Minibinder variants against ribosomal protein bL17: replacement notes

The target was the large ribosomal subunit protein bL17 from a Clostridiales bacterium, a component of the bacterial ribosome; the sequence used may be a single domain of it. The binder was a 79-residue helical minibinder.

Target sequence: MFGKRKLGKTSAQRKAMLRQQVTDFLRDGKLETTYTRAKEVQPIAEKMIGLAKKGGLANYRNALSFITDEDVAKMLFDETSKKYAERNGGYTRVTRIGVRRGDAAEMAVIELV
Starting binder sequence: DLARLPADDPNLGERIYEAYLRAAEEGTAEAYDRFFRAVDDWAQRNGAYGAVMDLLDAIAARSDDPDRFRRRLERFLDQ

A model of the two together, with the target as the first chain:
Amino acid sequence: MFGKRKLGKTSAQRKAMLRQQVTDFLRDGKLETTYTRAKEVQPIAEKMIGLAKKGGLANYRNALSFITDEDVAKMLFDETSKKYAERNGGYTRVTRIGVRRGDAAEMAVIELV
Amino acid sequence: DLARLPADDPNLGERIYEAYLRAAEEGTAEAYDRFFRAVDDWAQRNGAYGAVMDLLDAIAARSDDPDRFRRRLERFLDQ
């Protein structure tokens, strides 16, 4: 059975890793990772901050469907969103910090602005 | 009235449950939507989304039809 159908666990594994990284980033305000990974985290983290700025239980439920730690979602909605009340977008910054030895991966830091 | 309910009320869960009971007595979709909207507004005013979701789960469990309660909540949240 060849074709373009993917195993659900492969997609689930990638989604689970991304959920964990976004959750860790929102918890800590900073994440050091590869540049490619930082560029994947950035739009999702900004979407989550956008949901928190809108508020409401519907947006909270939607954030919880992605964020893996309820305490992080609560912090996002009740504390972090207030920092960005007057800003529309641009809540994060990715800074390249050089290459990692071993595999020469380009490394970056993503951080809350 | 949930508009004046303080976040530190020692009987918070029961006060919200009483508001649910009034909506359930009326029994219309509109009564449930008013209840959910009042709770949503309360959560937003008090920064208490996690606590409110827990209270709504507890209310569903105490209701005569938890699945119907959850379906009505989901419909409200999807609007």

Every structure and every effect described here was computed, and nothing was measured at the bench.

The site on the target was mostly helical, with a short loop at Gly55 and Gly56. Target Leu57, Ala58, Tyr60, Leu64 and Phe77 offered nonpolar or aromatic surface. Around them lay positive charges (Lys54, Arg61, Lys74, Lys82) and negative ones (Glu70, Asp78). The starting binder met this surface with helices 2, 3 and 4. Its Asp40, Tyr49, Val52, Met53 and Leu77 gathered around target Leu57, while Glu74 and Asp78 formed salt bridges with target Arg61. Each variant below was compared with the parent sequence, meaning the best design up to that point.

1. Leu77Arg was a replacement in helix 4 of the binder, and its predicted effect was strongly negative. The parent sequence was kept. The original leucine rested against target Leu57, Ala58 and Arg61. With arginine there, the model no longer placed the binder reliably, so no new contacts could be read. A likely reason is charge: the replacement put a positive side chain beside the positive target Arg61.

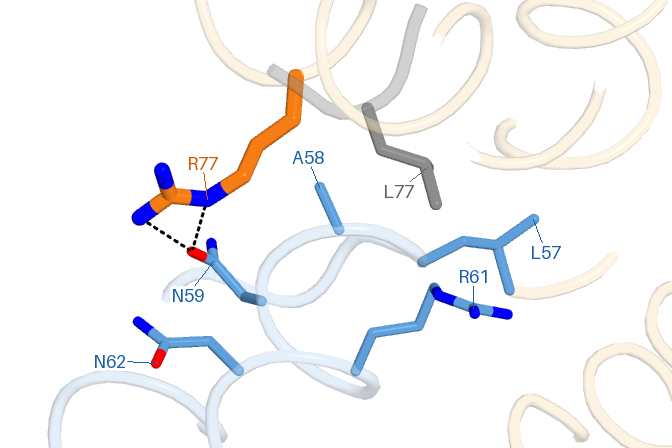
Close-up of Leu77Arg, with the old side chain in gray, the new one in orange and target residues Leu57, Ala58, Asn59, Arg61 and Asn62 in blue. These views use one predicted model apiece and draw its polar contacts as dashes; the description keeps to bonds found in a majority of the models.

2. Leu77Tyr tested an aromatic residue at the same place, and again the predicted effect was strongly negative, leaving the parent sequence unchanged. The leucine contacts with target Leu57, Ala58 and Arg61 could not be compared with new ones, because the predicted placement was unreliable. Tyrosine is larger than leucine and carries a polar hydroxyl, so the space beside Ala58 was probably too tight for it.

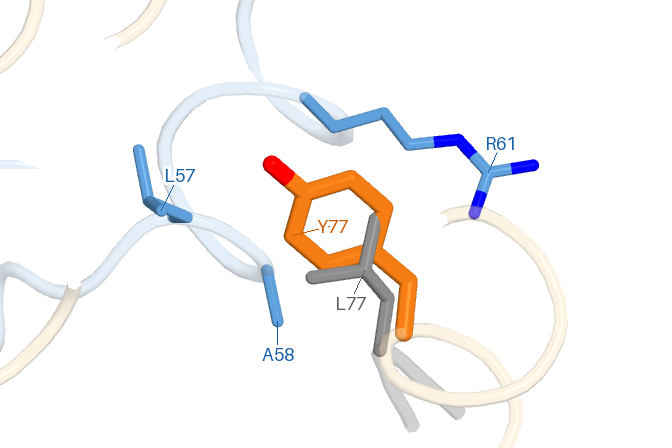
Close-up of Leu77Tyr, with target residues Leu57, Ala58 and Arg61.

3. Leu77Trp brought in the largest natural side chain. The predicted effect was strongly negative, and the parent sequence stayed in place. Here too the leucine's position against target Leu57, Ala58 and Arg61 gave way to a model with no trustworthy placement. Tryptophan is largely nonpolar, so greasy character alone did not seem to be enough; size was the probable obstacle.

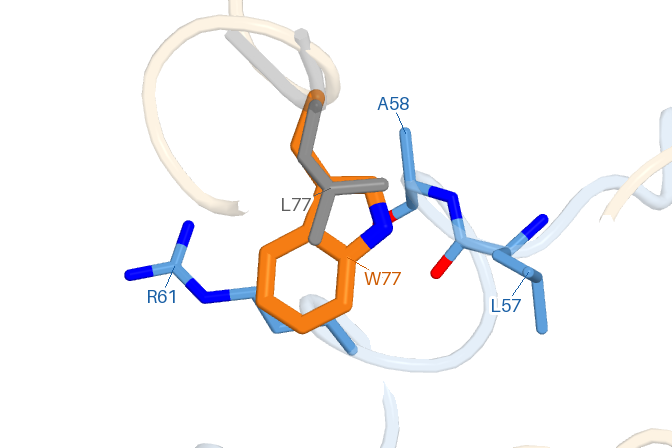
Close-up of Leu77Trp, with target residues Leu57, Ala58 and Arg61.

4. Met53Ser changed a helix 3 residue, with a negative predicted effect, so the parent sequence was retained. Methionine had covered target Leu57 and Tyr60. Serine still touched Tyr60 and made a hydrogen bond to target Arg61, but it lost Leu57. The charges around Arg61 also rearranged: binder Asp57 gained a salt bridge with it, while binder Glu74 and Asp78 lost theirs. The loss of nonpolar surface over Leu57 probably cost more than the new polar contact returned.

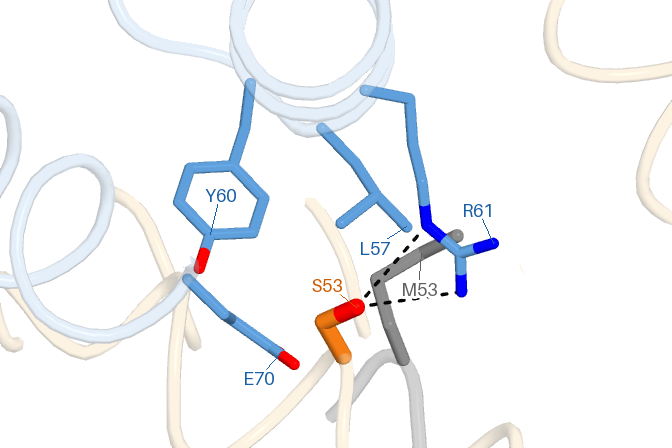
Close-up of Met53Ser, with target residues Leu57, Tyr60, Arg61 and Glu70.

5. Asp57Arg reversed a charge in helix 3. Its predicted effect was positive, and the variant became the new parent sequence. The aspartate had made no steady contact with the target, whereas the arginine formed a salt bridge with target Glu70. Binder Ala43 also came to rest against target Leu57. The simplest inference is that a positive side chain suits the neighborhood of the negative Glu70 better than a negative one does.

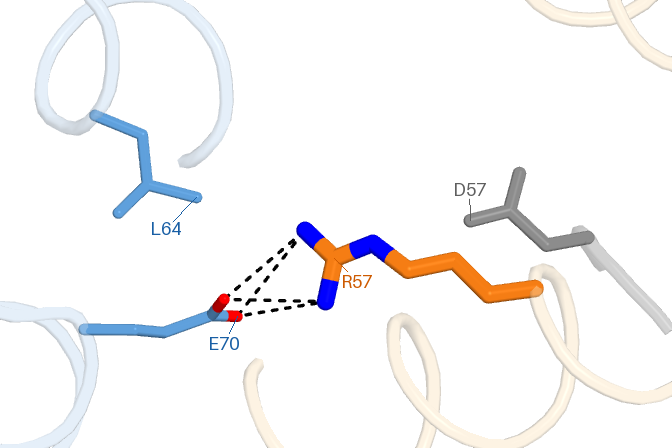
Close-up of Asp57Arg, with target residues Leu64 and Glu70.

6. Asp40Trp, in helix 2, had a strongly negative predicted effect and was not carried forward. The aspartate side chain had made a hydrogen bond to the backbone of target Leu57 and lain against that residue. Tryptophan left the model without a dependable placement. It is bulky and mostly nonpolar, so it was probably a poor substitute for a compact, charged hydrogen-bonding group.

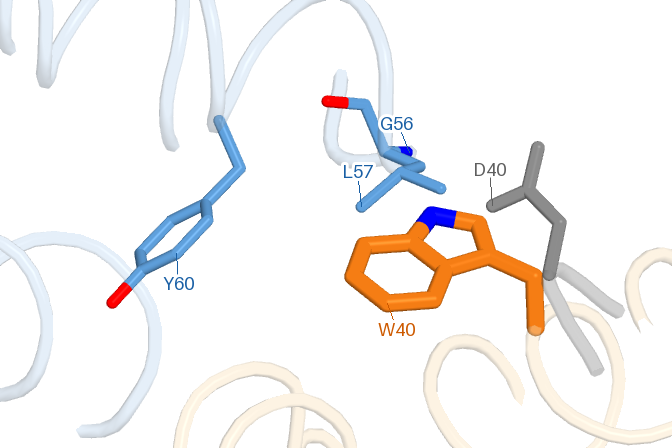
Close-up of Asp40Trp, with target residues Gly56, Leu57 and Tyr60.

7. Glu25Arg reversed a charge in helix 1, and the predicted effect was neutral; the parent sequence was left as it was. Neither glutamate nor arginine made a steady contact with the target, which probably explains the indifference. The contact between binder Ala43 and target Leu57 disappeared in this model without a clear penalty.

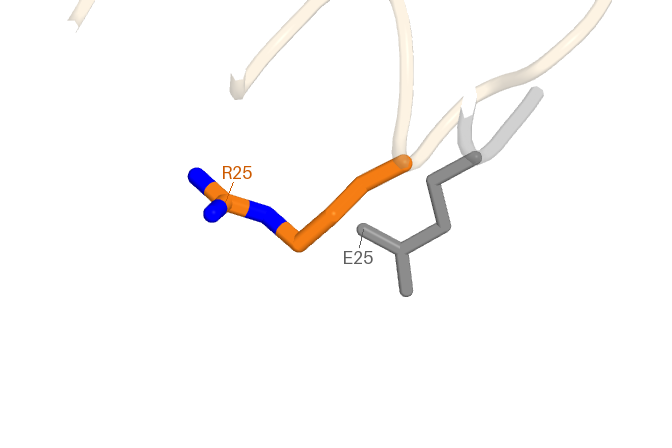
Close-up of Glu25Arg, where no target residue lies close enough to be drawn.

8. Leu77Asp returned to helix 4 with a small acidic residue. The predicted effect was negative, though less severe than with arginine, tyrosine or tryptophan, and the parent sequence held. The aspartate gained a salt bridge with target Arg61 and a hydrogen bond to the backbone of target Ala58. In exchange, the position lost its contact with target Leu57, as did binder Val52 and Ala43, and binder Asp78 lost its salt bridge with Arg61. Binder Tyr49 and Gly50 gained backbone hydrogen bonds to target Asp78. A matching charge apparently did not make up for the missing nonpolar contact.

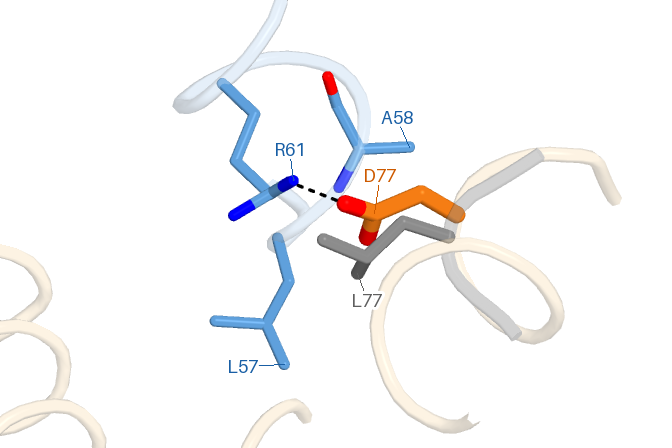
Close-up of Leu77Asp, with target residues Leu57, Ala58 and Arg61.

9. Leu56Tyr, in helix 3, had a strongly negative predicted effect, so the parent sequence was not altered. The leucine had only grazed target Leu57, and the tyrosine variant had no reliable placement. Such a slight contact does not explain so large a drop. The greater size of tyrosine may have been a problem, but the contacts cannot confirm it.

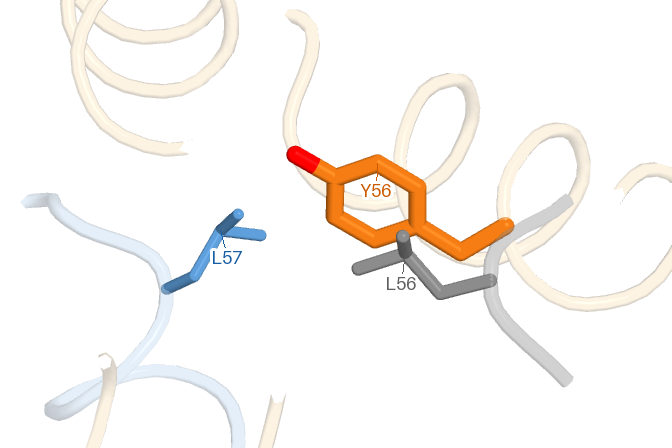
Close-up of Leu56Tyr, with target residue Leu57.

10. Asp54Ser removed a negative charge from helix 3; the predicted effect was strongly negative, and the parent sequence remained. Aspartate had sat near target Glu70, an unfavorable pairing of like charges, but it had also formed a salt bridge with target Lys74. Serine made no steady contact, and binder Ala43 lost its contact with target Leu57. The attraction to Lys74 probably outweighed the repulsion from Glu70.

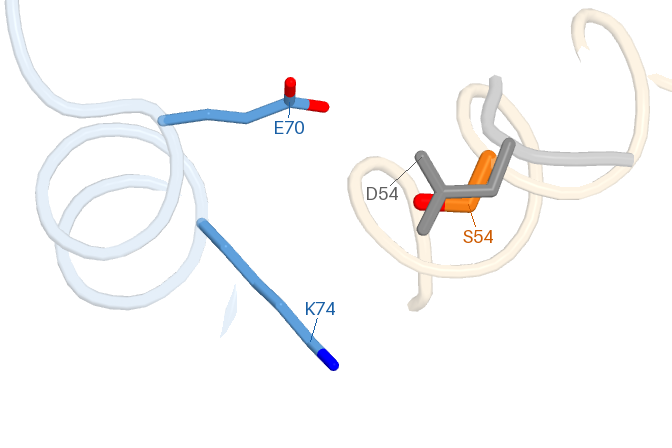
Close-up of Asp54Ser, with target residues Glu70 and Lys74.

11. Arg57Gln tested the recently introduced arginine, and the predicted effect was negative. The arginine therefore stayed in the parent sequence. Its salt bridge with target Glu70 vanished, and glutamine formed no steady contact in its place. Glutamine is polar but uncharged, which suggests that the positive charge was the useful feature.

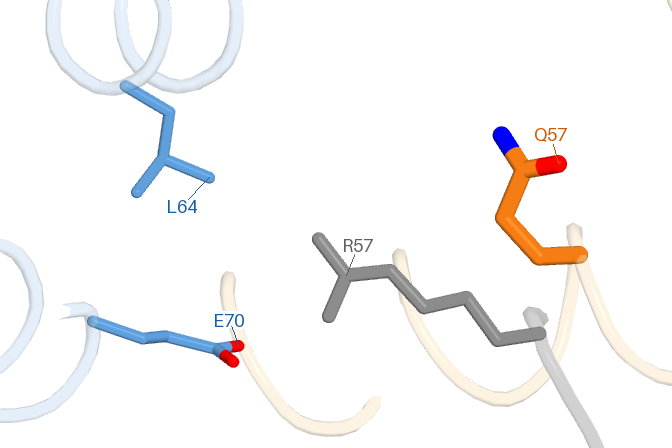
Close-up of Arg57Gln, with target residues Leu64 and Glu70.

12. Glu74Met replaced an acidic residue in helix 4 with a nonpolar one. The predicted effect was negative, and the parent sequence was kept. Glutamate had formed a salt bridge with target Arg61; methionine merely lay against the same residue. The backbone hydrogen bond from binder Leu77 to Arg61 and the contact of binder Ala43 with target Leu57 were lost as well. Contact without an opposing charge was probably a weaker answer to arginine.

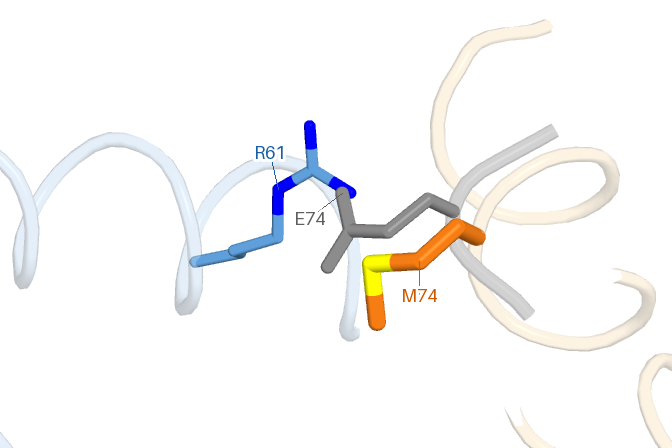
Close-up of Glu74Met, with target residue Arg61.

13. Gly50Ser added a small polar side chain to helix 3, with a negative predicted effect, and was not adopted. Glycine had come only marginally near target Tyr60, Lys74 and Asp78, while serine sat more firmly against Lys74. The added contact does not explain the decline. One possibility is that there was little room for any side chain here.

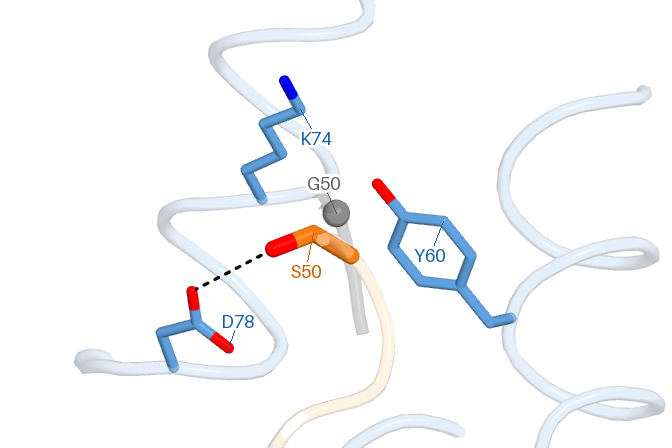
Close-up of Gly50Ser, with target residues Tyr60, Lys74 and Asp78.

14. Gly50Ala placed the smallest possible addition at the same position. The predicted effect was again negative, and glycine remained in the parent sequence. Like serine, alanine replaced glycine's marginal contacts with a firmer one against target Lys74. Since a polar and a nonpolar residue fared alike, added bulk is a more plausible cause than polarity, although the contacts do not show it directly.

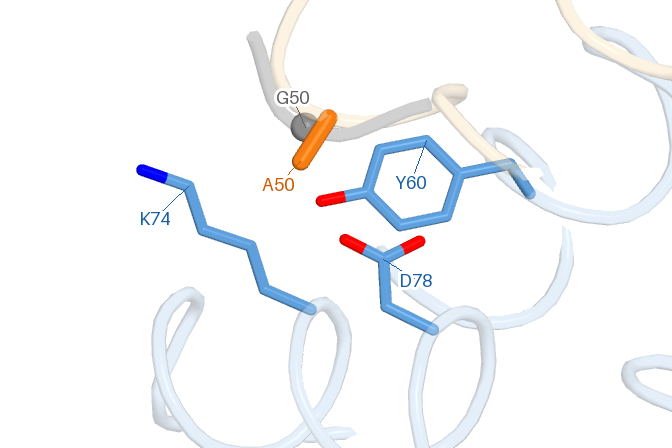
Close-up of Gly50Ala, with target residues Tyr60, Lys74 and Asp78.

15. Arg57Leu put a nonpolar residue opposite target Glu70. This had a strongly negative predicted effect, a larger drop than with glutamine, and the parent sequence kept its arginine. The salt bridge with Glu70 was lost and leucine made no steady contact. A side chain with neither charge nor polarity was probably a poor match for an acidic neighbor.

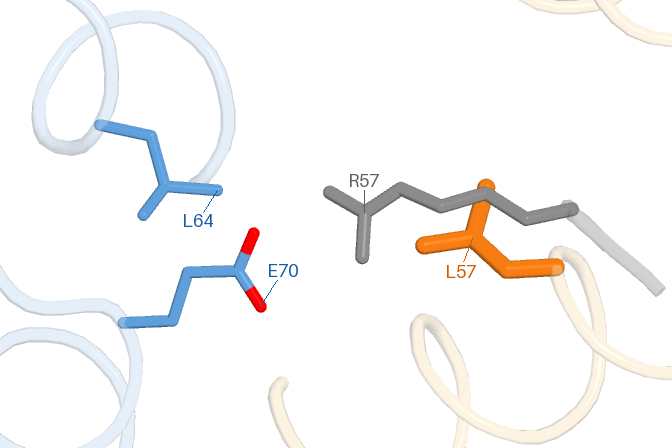
Close-up of Arg57Leu, with target residues Leu64 and Glu70.

16. Tyr49Ala cut a large aromatic residue in helix 3 down to a methyl group. The predicted effect was strongly positive, and the variant became the new parent sequence. Tyrosine had covered target Gly55, Gly56, Leu57, Tyr60 and Phe77, and its side chain had made a hydrogen bond to the backbone of Gly56. Alanine kept only Gly56 and Tyr60. However, the backbones of binder Ala49 and Gly50 now formed hydrogen bonds to target Asp78, and that of Gly47 formed one to target Lys82. Binder Gln44 also reached Gly56, while Ala43 lost Leu57. The smaller side chain probably let the binder's backbone come closer to the target.

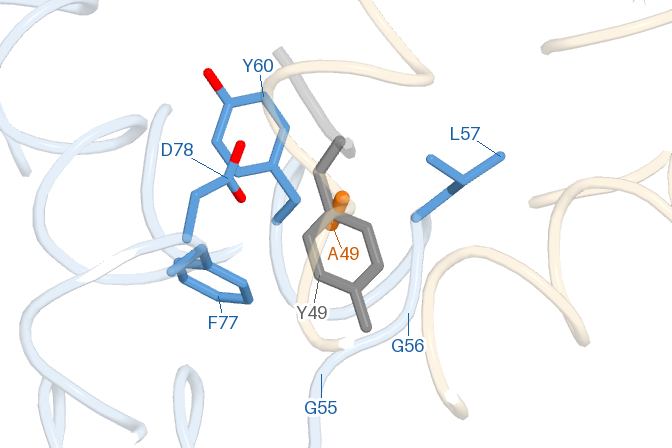
Close-up of Tyr49Ala, with target residues Gly55, Gly56, Leu57, Tyr60, Phe77 and Asp78.

17. Asp40Thr revisited helix 2 with a small, uncharged residue, and the predicted effect was strongly negative. Aspartate stayed in the parent sequence. Its side-chain hydrogen bond to the backbone of target Leu57 was gone, and threonine made only a glancing contact with that residue. A new backbone hydrogen bond from binder Glu74 to target Arg61 did not compensate. As threonine is not bulky, losing the acidic group was the likelier cause.

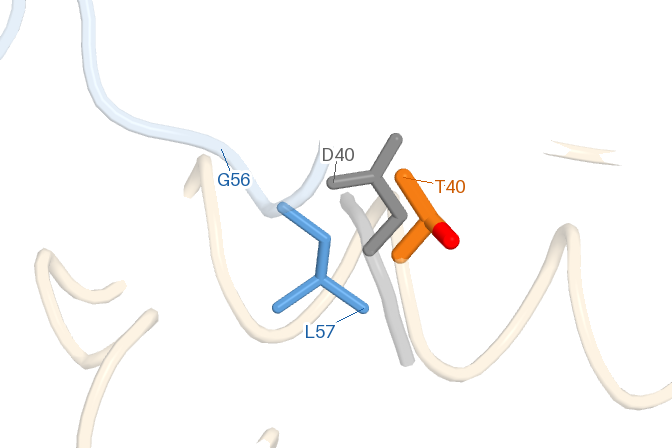
Close-up of Asp40Thr, with target residues Gly56 and Leu57.

18. Ala51Glu added a longer, charged side chain to helix 3, and the predicted effect was neutral, so the parent sequence was not changed. Alanine and glutamate both made a backbone hydrogen bond to target Asp78. Because that contact does not depend on the side chain, the replacement probably had little to disturb.

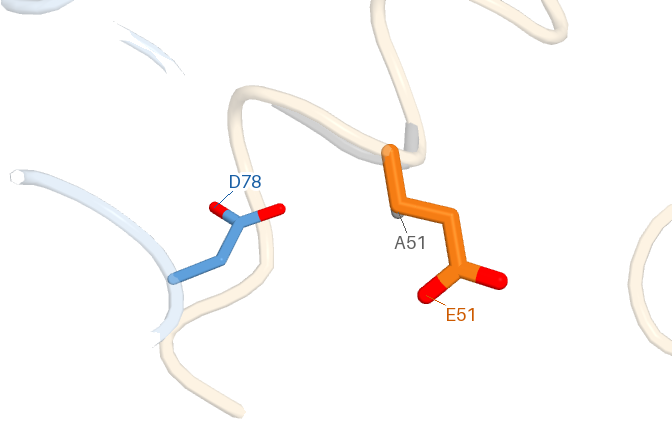
Close-up of Ala51Glu, with target residue Asp78.

The best design overall was the starting sequence with two replacements, Asp57Arg and Tyr49Ala. Its predicted effect relative to the start was strongly positive, and its interface was modelled with confidence.

Final binder sequence: DLARLPADDPNLGERIYEAYLRAAEEGTAEAYDRFFRAVDDWAQRNGAAGAVMDLLRAIAARSDDPDRFRRRLERFLDQ

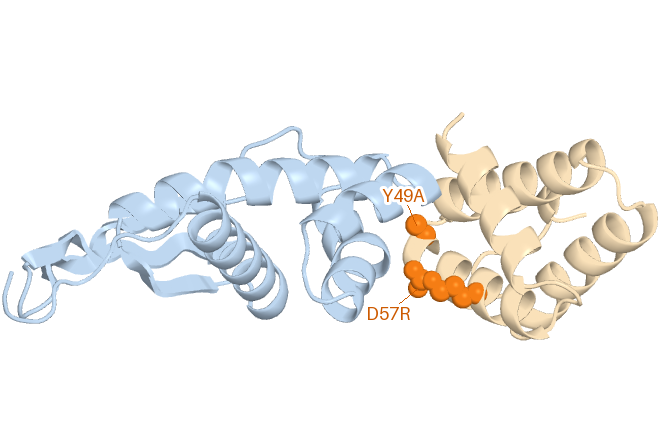
The whole final complex, with the target in pale blue, the binder in pale orange and the side chains that differ from the start shown as orange spheres.

What this target wants from a binder

The predictions favor a compact nonpolar patch over target Leu57, framed by charges that match the target's own. At binder position 77, leucine was preferred to arginine, tyrosine, tryptophan and aspartate, so neither bulk nor charge is advisable there. Methionine at 53 was favored over serine, the only alternative tried.

Acidic residues are favored at three positions: Asp40, for its hydrogen bond to the backbone of Leu57; Asp54, facing Lys74; and Glu74, facing Arg61. Position 57 calls for a positive charge opposite Glu70, since arginine was predicted to do better than aspartate, glutamine or leucine.

Where helix 3 runs close to the target, small residues are favored. Alanine at 49 was predicted to be much better than tyrosine, and glycine at 50 better than serine or alanine, though the reason at position 50 remains uncertain. Positions 25 and 51 tolerated the one change tried at each. The main things to avoid are large side chains at 49 and 77, the loss of a paired charge, and the assumption that more contact always means a better predicted binder.